Interviewer: How does a binder cover exposed leucines and valines while accommodating the arginines and lysines beside them? That is the problem facing a 90-residue minibinder at this site on a VapC family toxin, from a type II toxin-antitoxin system of an unclassified Corynebacterium.

The target is: MAAWYFDTTGALKLLLREAESPQLVAAIRNINPQLYISDLGVTELRRAAQRETNLTQQLVSNLLRKFHVVQIDRPVFNQAGLLPGRHLRSLDALHVAIALDMQADALIAYDKRMLVAANEAGLQILSPGA

The starting binder is: RRRVYRDEAKNAKESVKGYIELAKAYKEAKSKGRDPDHLQWLLLIFVAFLLDDYKRAESEELKRIYREAIKKLEEIDPELVKEALEAVKQ

Predicted structure:
């Protein structure tokens, strides 16, 4: 069973109907992967819900029950810092490093810089509906 | 293995409780003439996931939890379960 790691923008498409959301949901239902999010992603998702009038913390919690939450081991922070890419931001680098560390079968993300960094690091990327 | 089943069942109970609460909020908004499109979309996704979880459940405890939740959702809004099934056509 495939392990899919989500950055926060990918997870948000399961809570907010965006252009890519129907195809992302269909991909999840067809493939039936194991869904992974990190503690970083959980924090970012709850911060997004604070800003979004259509989201509640209860809705976020409902979604998160479908996910395995990955803790970030201390060495992963250094690994993220060592990733190539002059313009890769720290939080994006952490997502890529976490996905690599857990040996995810795919990173589910939509940010172009993160996808380029993930691909260069040898991580499979998927952006259903993009 | 035994602790896994207990943890899975607790997580399943909390999940279905959340789906039922969302369905009640959706029905209330709809009955008041509001446009609950954001709630409807979230419900369709969560109910679709619930139907998939029920189909794939391997323990009798999980099957029972999901079956009871589906029944409650059908009592709240019979069209909700039908619409969730149709949402999978893509």
């Amino acid at each position: 069973m495939a392990a899919w790691y989500f950055d926060t923008t990918g997870a948000l498409k399961l809570l907010l109907r965006e252009a890519e959301s129907p195809q992302l949901v269909a991909a999840i239902r067809n493939i039936n992967p194991q869904l992974y999010i990190s503690d970083l992603g959980v924090t970012e998702l709850r911060r997004a819900a604070q800003r979004e009038t259509n989201l509640t913390q209860q809705l976020v919690s409902n979604l998160l029950r479908k996910f395995h939450v990955v803790q970030i081991d201390r060495p992963v922070f250094n690994q993220a810092g060592l990733l190539p890419g002059r313009h890769l931001r720290s939080l994006d680098a952490l997502h890529v490093a976490i996905a690599l560390d857990m040996q995810a079968d795919a990173l589910i993300a939509y940010d172009k810089r993160m996808l380029v960094a993930a691909n260069e690091a040898g991580l499979q990327i998927l952006s259903p509906g993009a | 293995r035994r602790r896994v089943y207990r943890d899975e069942a607790k997580n399943a109970k909390e999940s279905v409780k959340g789906y039922i609460e969302l369905a009640k909020a959706y029905k209330e908004a709809k009955s008041k003439g509001r446009d609950p499109d954001h709630l409807q979309w979230l419900l369709l996704i969560f109910v679709a996931f619930l139907l998939d979880d029920y189909k794939r459940a391997e323990s009798e405890e999980l099957k029972r939890i999901y079956r009871e939740a589906i029944k409650k959702l059908e009592e709240i809004d019979p069209e909700l379960v039908k619409e969730a099934l149709e949402a999978v056509k893509q």

Designer: Its second helix lies across the site. All structures and outcomes here are computed, not measured, and real binding may differ. Each variant is compared with the template, the best design so far.

Interviewer: Does Arg1→Met bring stronger binding?

Designer: No, predicted binding matches the template, which stays. Neither residue keeps steady contact with the target from this end of the binder.

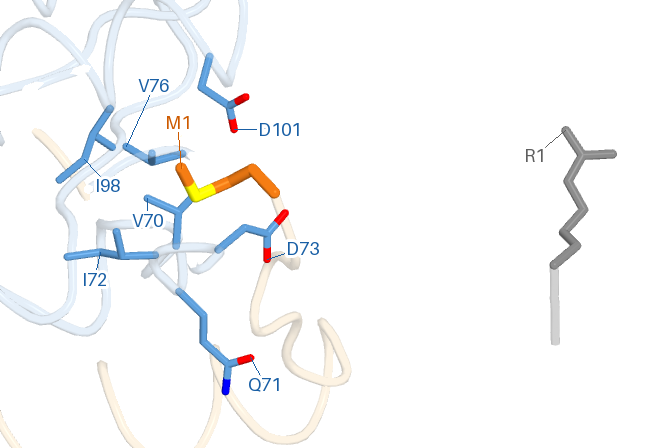
Arg1→Met is overlaid near target Asp73 and Asp101, with the old side chain gray, the new orange and target residues blue. Each close-up shows one of several predicted models, with close polar atoms joined by dashes; the text counts only contacts that most of the models share.

Interviewer: Evaluate the effect of Tyr19→Leu on affinity.

Designer: Predicted affinity decreases. In the binder's first helix, tyrosine grazes target Lys66, while leucine makes no steady contact. So little contact is lost that the ring may also matter for supporting the binder's own helices.

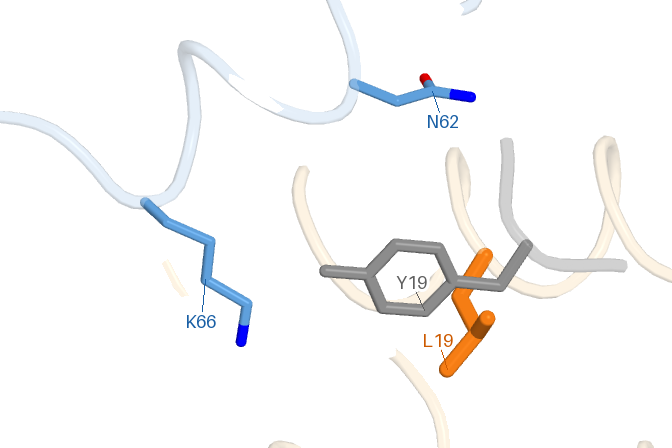
Tyr19→Leu is shown with target Asn62 and Lys66.

Interviewer: Tell me plainly whether Trp41→His helps or harms.

Designer: It harms predicted binding badly. This second-helix tryptophan rests against target Arg17 and Ser21, and histidine keeps only Arg17. The smaller, more polar ring probably covers too little surface.

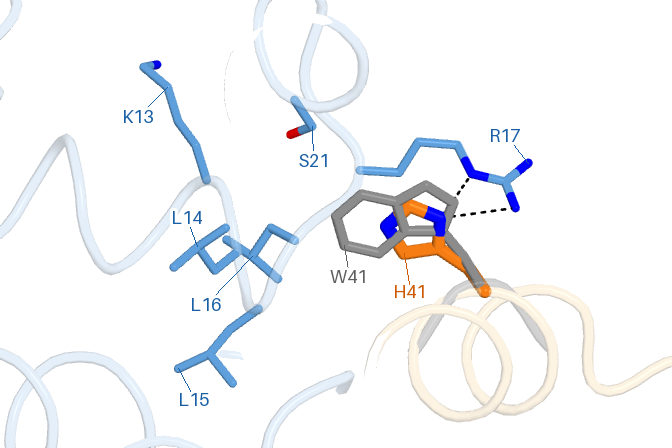
Trp41→His is shown with target Leu16, Arg17 and Ser21.

Interviewer: Can I order Ser15→Trp/Arg56→Glu without worrying about losing binding?

Designer: No, binding is expected to drop. Serine only brushes target Arg65, whereas tryptophan lies against it and Asn62. Glutamate keeps a hydrogen bond to target Asn32 but loses arginine's packing there, and binder Phe49 leaves target Ile28. Either change could be responsible.

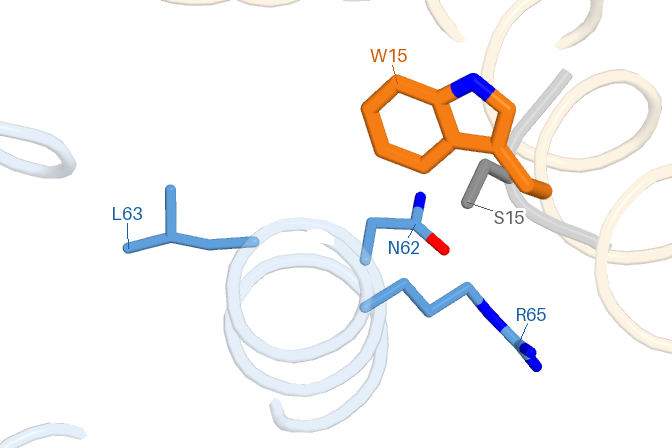
Ser15→Trp is shown with target Asn62, Leu63 and Arg65.

Interviewer: Would Phe46→Leu/Phe49→Ile strengthen the grip?

Designer: No, the modelled grip is far weaker. In the template's second helix, Phe46 meets target Asn62 and Leu63, and Phe49 meets target Ile28, Arg29 and Lys66. The variant cannot be placed reliably, suggesting that smaller hydrophobic side chains cannot replace both rings at once.

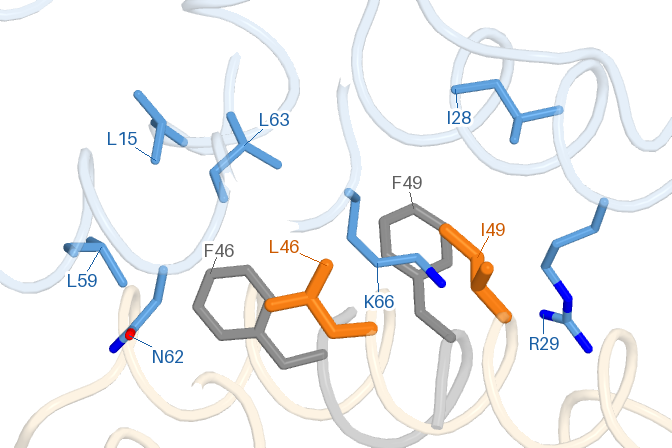
Phe46→Leu/Phe49→Ile is shown with target Ile28, Arg29, Leu63 and Lys66.

Interviewer: How would Trp41→Leu/Phe46→Gln change engagement?

Designer: It sharply weakens predicted engagement, leaving no trustworthy bound arrangement. The rings that cover target Arg17, Ser21, Asn62 and Leu63 are gone. Lost nonpolar surface is a likely cause, though each change's share is unknown.

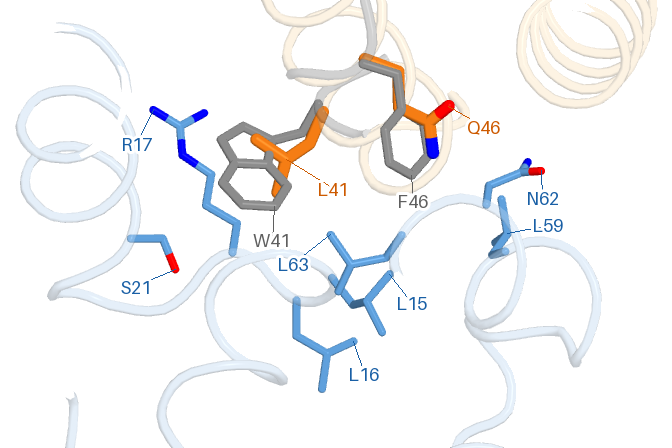
Trp41→Leu/Phe46→Gln is laid onto the template's pose near target Arg17, Ser21, Asn62 and Leu63.

Interviewer: Does Ser15→Asp bring stronger binding?

Designer: No, predicted binding weakens greatly, and the binder's placement becomes uncertain. Serine's faint touch on target Arg65 doesn't explain that. An acid beside arginine looks attractive, but partly burying its charge may cost more than pairing returns.

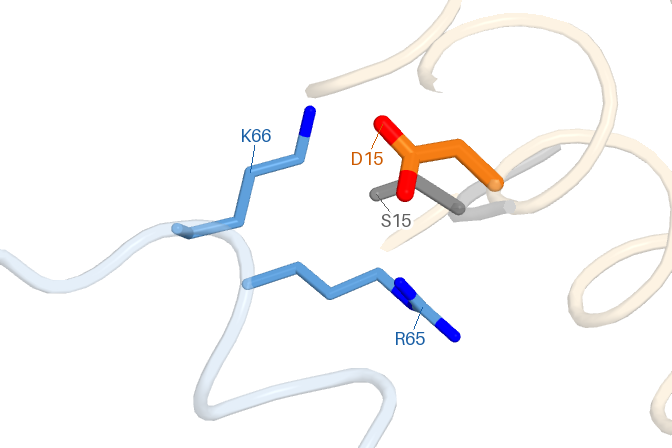
Ser15→Asp is shown with target Arg65 and Lys66.

Interviewer: What does Val88→Pro do to affinity?

Designer: Predicted affinity increases, and this becomes the template. Valine in the binder's tail leans on target Arg29, which proline only skims, so contacts don't account for the gain. Proline may restrict the tail to a useful shape.

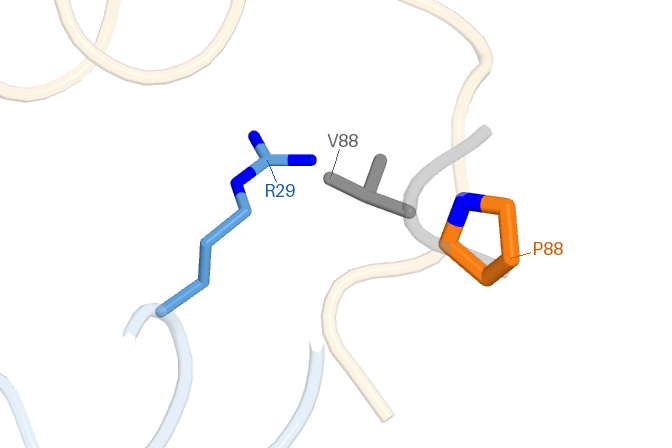
Val88→Pro is shown with target Arg29.

Interviewer: Does Leu42→Phe/Ala87→Phe help or harm?

Designer: It helps predicted binding, and both changes carry forward. In the second helix, Phe42 keeps leucine's contacts with target Leu15 and Leu59 and adds Asn62 and Leu63. In the tail, where alanine hardly reaches target Arg29, Phe87 hydrogen-bonds to it through the backbone and covers target Val25. Both rings plausibly fill spare hydrophobic space, but neither can take sole credit.

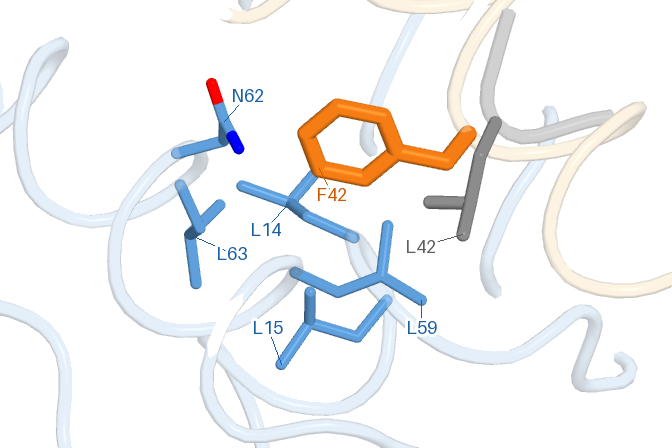
Leu42→Phe is shown with target Leu15, Leu59, Asn62 and Leu63.

Interviewer: Can I order Glu21→His/Lys89→Trp without losing binding?

Designer: Yes, predicted binding holds steady, and the template stays. Either residue at binder position 21 just grazes target Gln58. In the tail, tryptophan lies against target Ala26 and Arg29, removing a positive charge near that arginine but losing a backbone hydrogen bond to target Asn30. These effects may cancel.

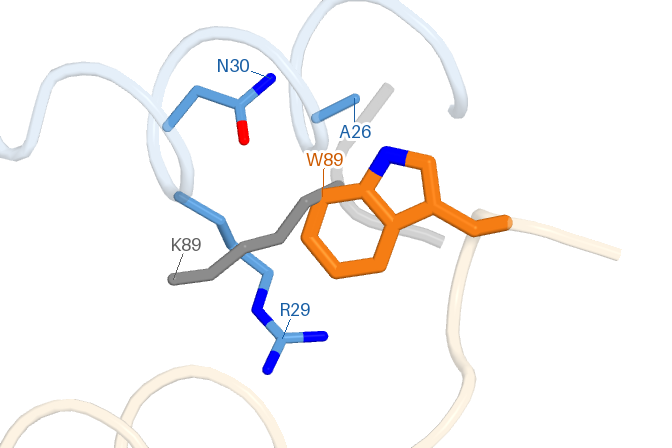
Lys89→Trp is overlaid near target Ala26, Arg29 and Asn30.

Interviewer: Would Arg2→Gln/Ile45→Pro strengthen the grip?

Designer: No, the predicted grip weakens severely. Glutamine loses arginine's salt bridges to target Asp73 and Asp101. Proline still touches target Val25, as isoleucine does, but lacks a backbone amide hydrogen and may distort the binder's second helix. Either could be costly.

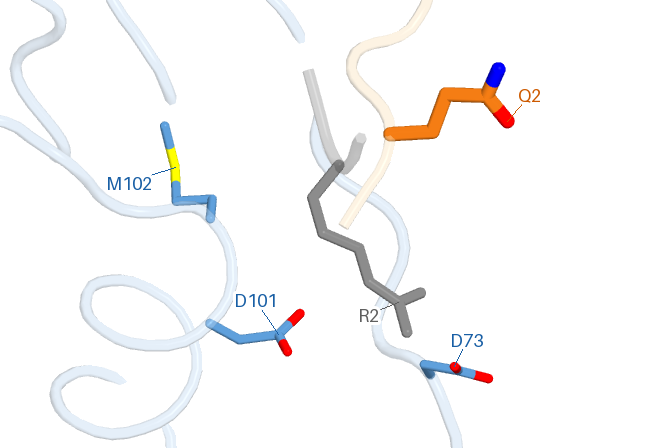
Arg2→Gln is shown with target Asp73, Asp101 and Met102.

Interviewer: How would Arg6→Asp/Ala25→Ile change engagement?

Designer: Modelled engagement is about the same, so neither is kept. The binder's opening loop loses a light touch on target Phe67 and His68, while its first helix gains one on target Gln58. Both positions seem peripheral.

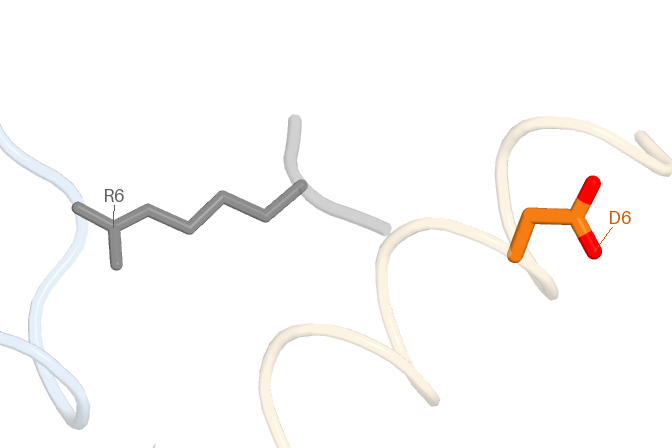
Arg6→Asp is overlaid with no target residue close enough to draw.

Interviewer: Does Leu22→Ile/Leu39→Glu bind more strongly than the template?

Designer: No, predicted binding is comparable, and the template stands. Isoleucine preserves the first helix's packing against target Gln58, Leu59 and Asn62. Binder position 39 scarcely reaches target Leu59 with either side chain, which may be why a charge is tolerated.

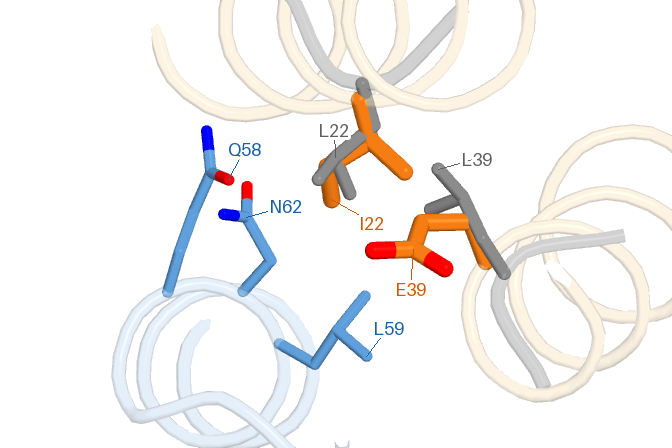
Leu22→Ile/Leu39→Glu is shown with target Gln58, Leu59 and Asn62.

Interviewer: Evaluate Asn11→Asp/Tyr19→Gln for affinity.

Designer: Computed affinity decreases. Asparagine hydrogen-bonds to the backbone of target Arg65, and aspartate, lacking a side-chain donor, loses that contact. Glutamine keeps tyrosine's slight touch on target Asn62 but not Lys66. Since replacing Tyr19 with leucine also hurts, the hydrogen bond may not be the whole story.

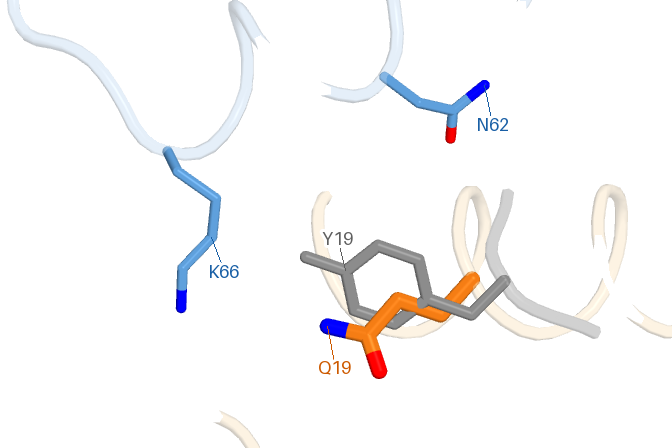
Tyr19→Gln is shown with target Asn62 and Lys66.

Interviewer: Plainly, does His38→Asn/Asp53→Ile help or harm?

Designer: It harms predicted binding. Asparagine retains histidine's packing against target Asn54 and adds a hydrogen bond to its backbone. Farther along the second helix, isoleucine gives up the salt bridge to target Lys66. That loss seems the likelier cause, though it isn't isolated.

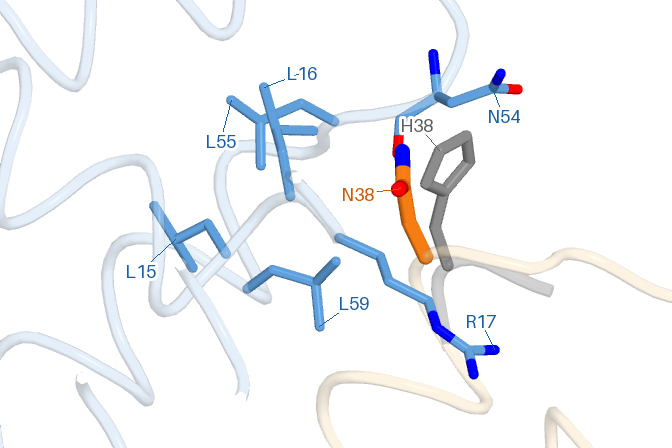
His38→Asn is shown with target Asn54 and Leu55.

Interviewer: Can I order Arg3→Tyr/Glu86→Asp without risking binding?

Designer: Yes, binding is predicted to improve, making this the template. In the opening loop, tyrosine keeps arginine's contact with target Tyr36 and adds His68. In the fourth helix, aspartate brushes target Arg29, where glutamate has no steady contact. The backbones of binder Ala84 and Leu85 now hydrogen-bond to that arginine, while binder Lys89 disengages from it. The gain could come from either end.

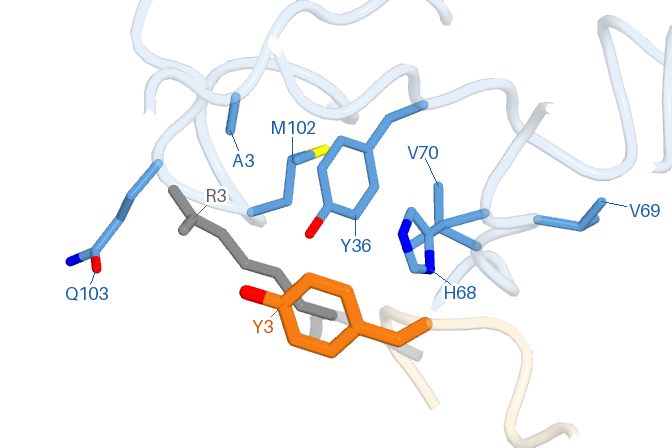
Arg3→Tyr is shown with target Tyr36 and His68.

Interviewer: Would Tyr5→Asn strengthen the grip?

Designer: No, predicted binding stays roughly level, so the template remains. Neither loop residue holds steady contact. Binder Arg2 loses its salt bridge to target Asp101, and binder Tyr3 leaves target Tyr36, without evident cost.

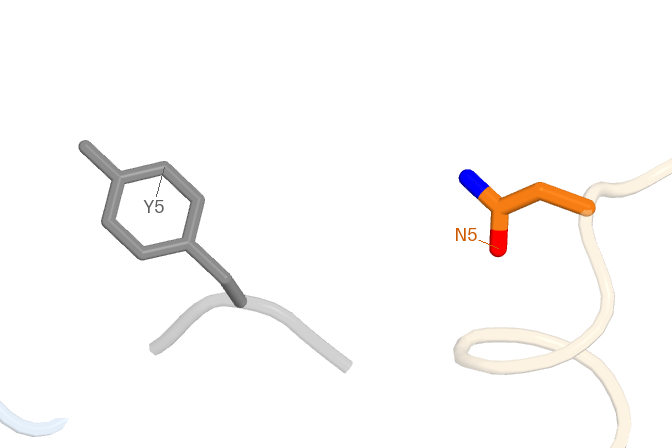
Tyr5→Asn is overlaid with no target residue near enough to draw.

Interviewer: Which design comes out best?

Designer: The one carrying Arg3→Tyr/Leu42→Phe/Glu86→Asp/Ala87→Phe/Val88→Pro. It is predicted to bind far better than the start, with a confidently modelled interface.

Its sequence is: RRYVYRDEAKNAKESVKGYIELAKAYKEAKSKGRDPDHLQWFLLIFVAFLLDDYKRAESEELKRIYREAIKKLEEIDPELVKEALDFPKQ

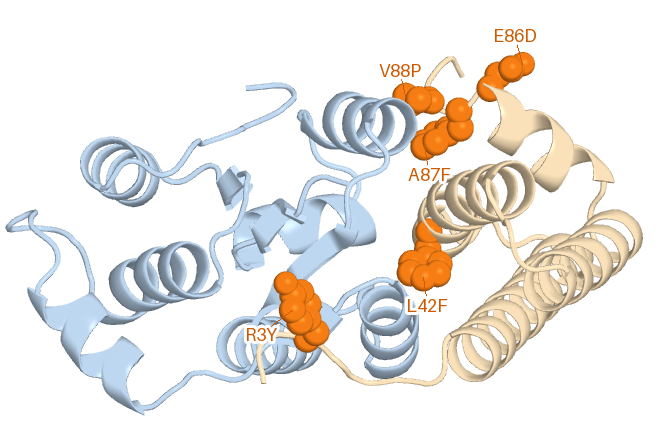
The final complex shows the target in pale blue and the binder in pale orange, with changed side chains as orange spheres.

Interviewer: What does this target want from a binder?

Designer: The predictions favor an aromatic face on the second helix: Trp41 against target Arg17 and Ser21, Phe42 and Phe46 around target Leu63, and Phe49 beside target Val25 and Ile28. Binder Ile45 and Leu22 extend that face, with isoleucine apparently acceptable at 22.

Around it, they favor matched polar partners: binder Asp52 with target Arg29, binder Asp53 with target Lys66, and binder Asn11 donating a hydrogen bond to the backbone of target Arg65. The preferred tail carries Phe87 and Pro88, with nearby backbone carbonyls facing target Arg29. At the other end, binder Arg2 meets target Asp101 and binder Tyr3 meets target His68.

They argue against shrinking the central rings, replacing binder Tyr19 or putting aspartate at 15. Less certainly, because these changes come in pairs, they also disfavor proline within the second helix and removal of the acid at 53.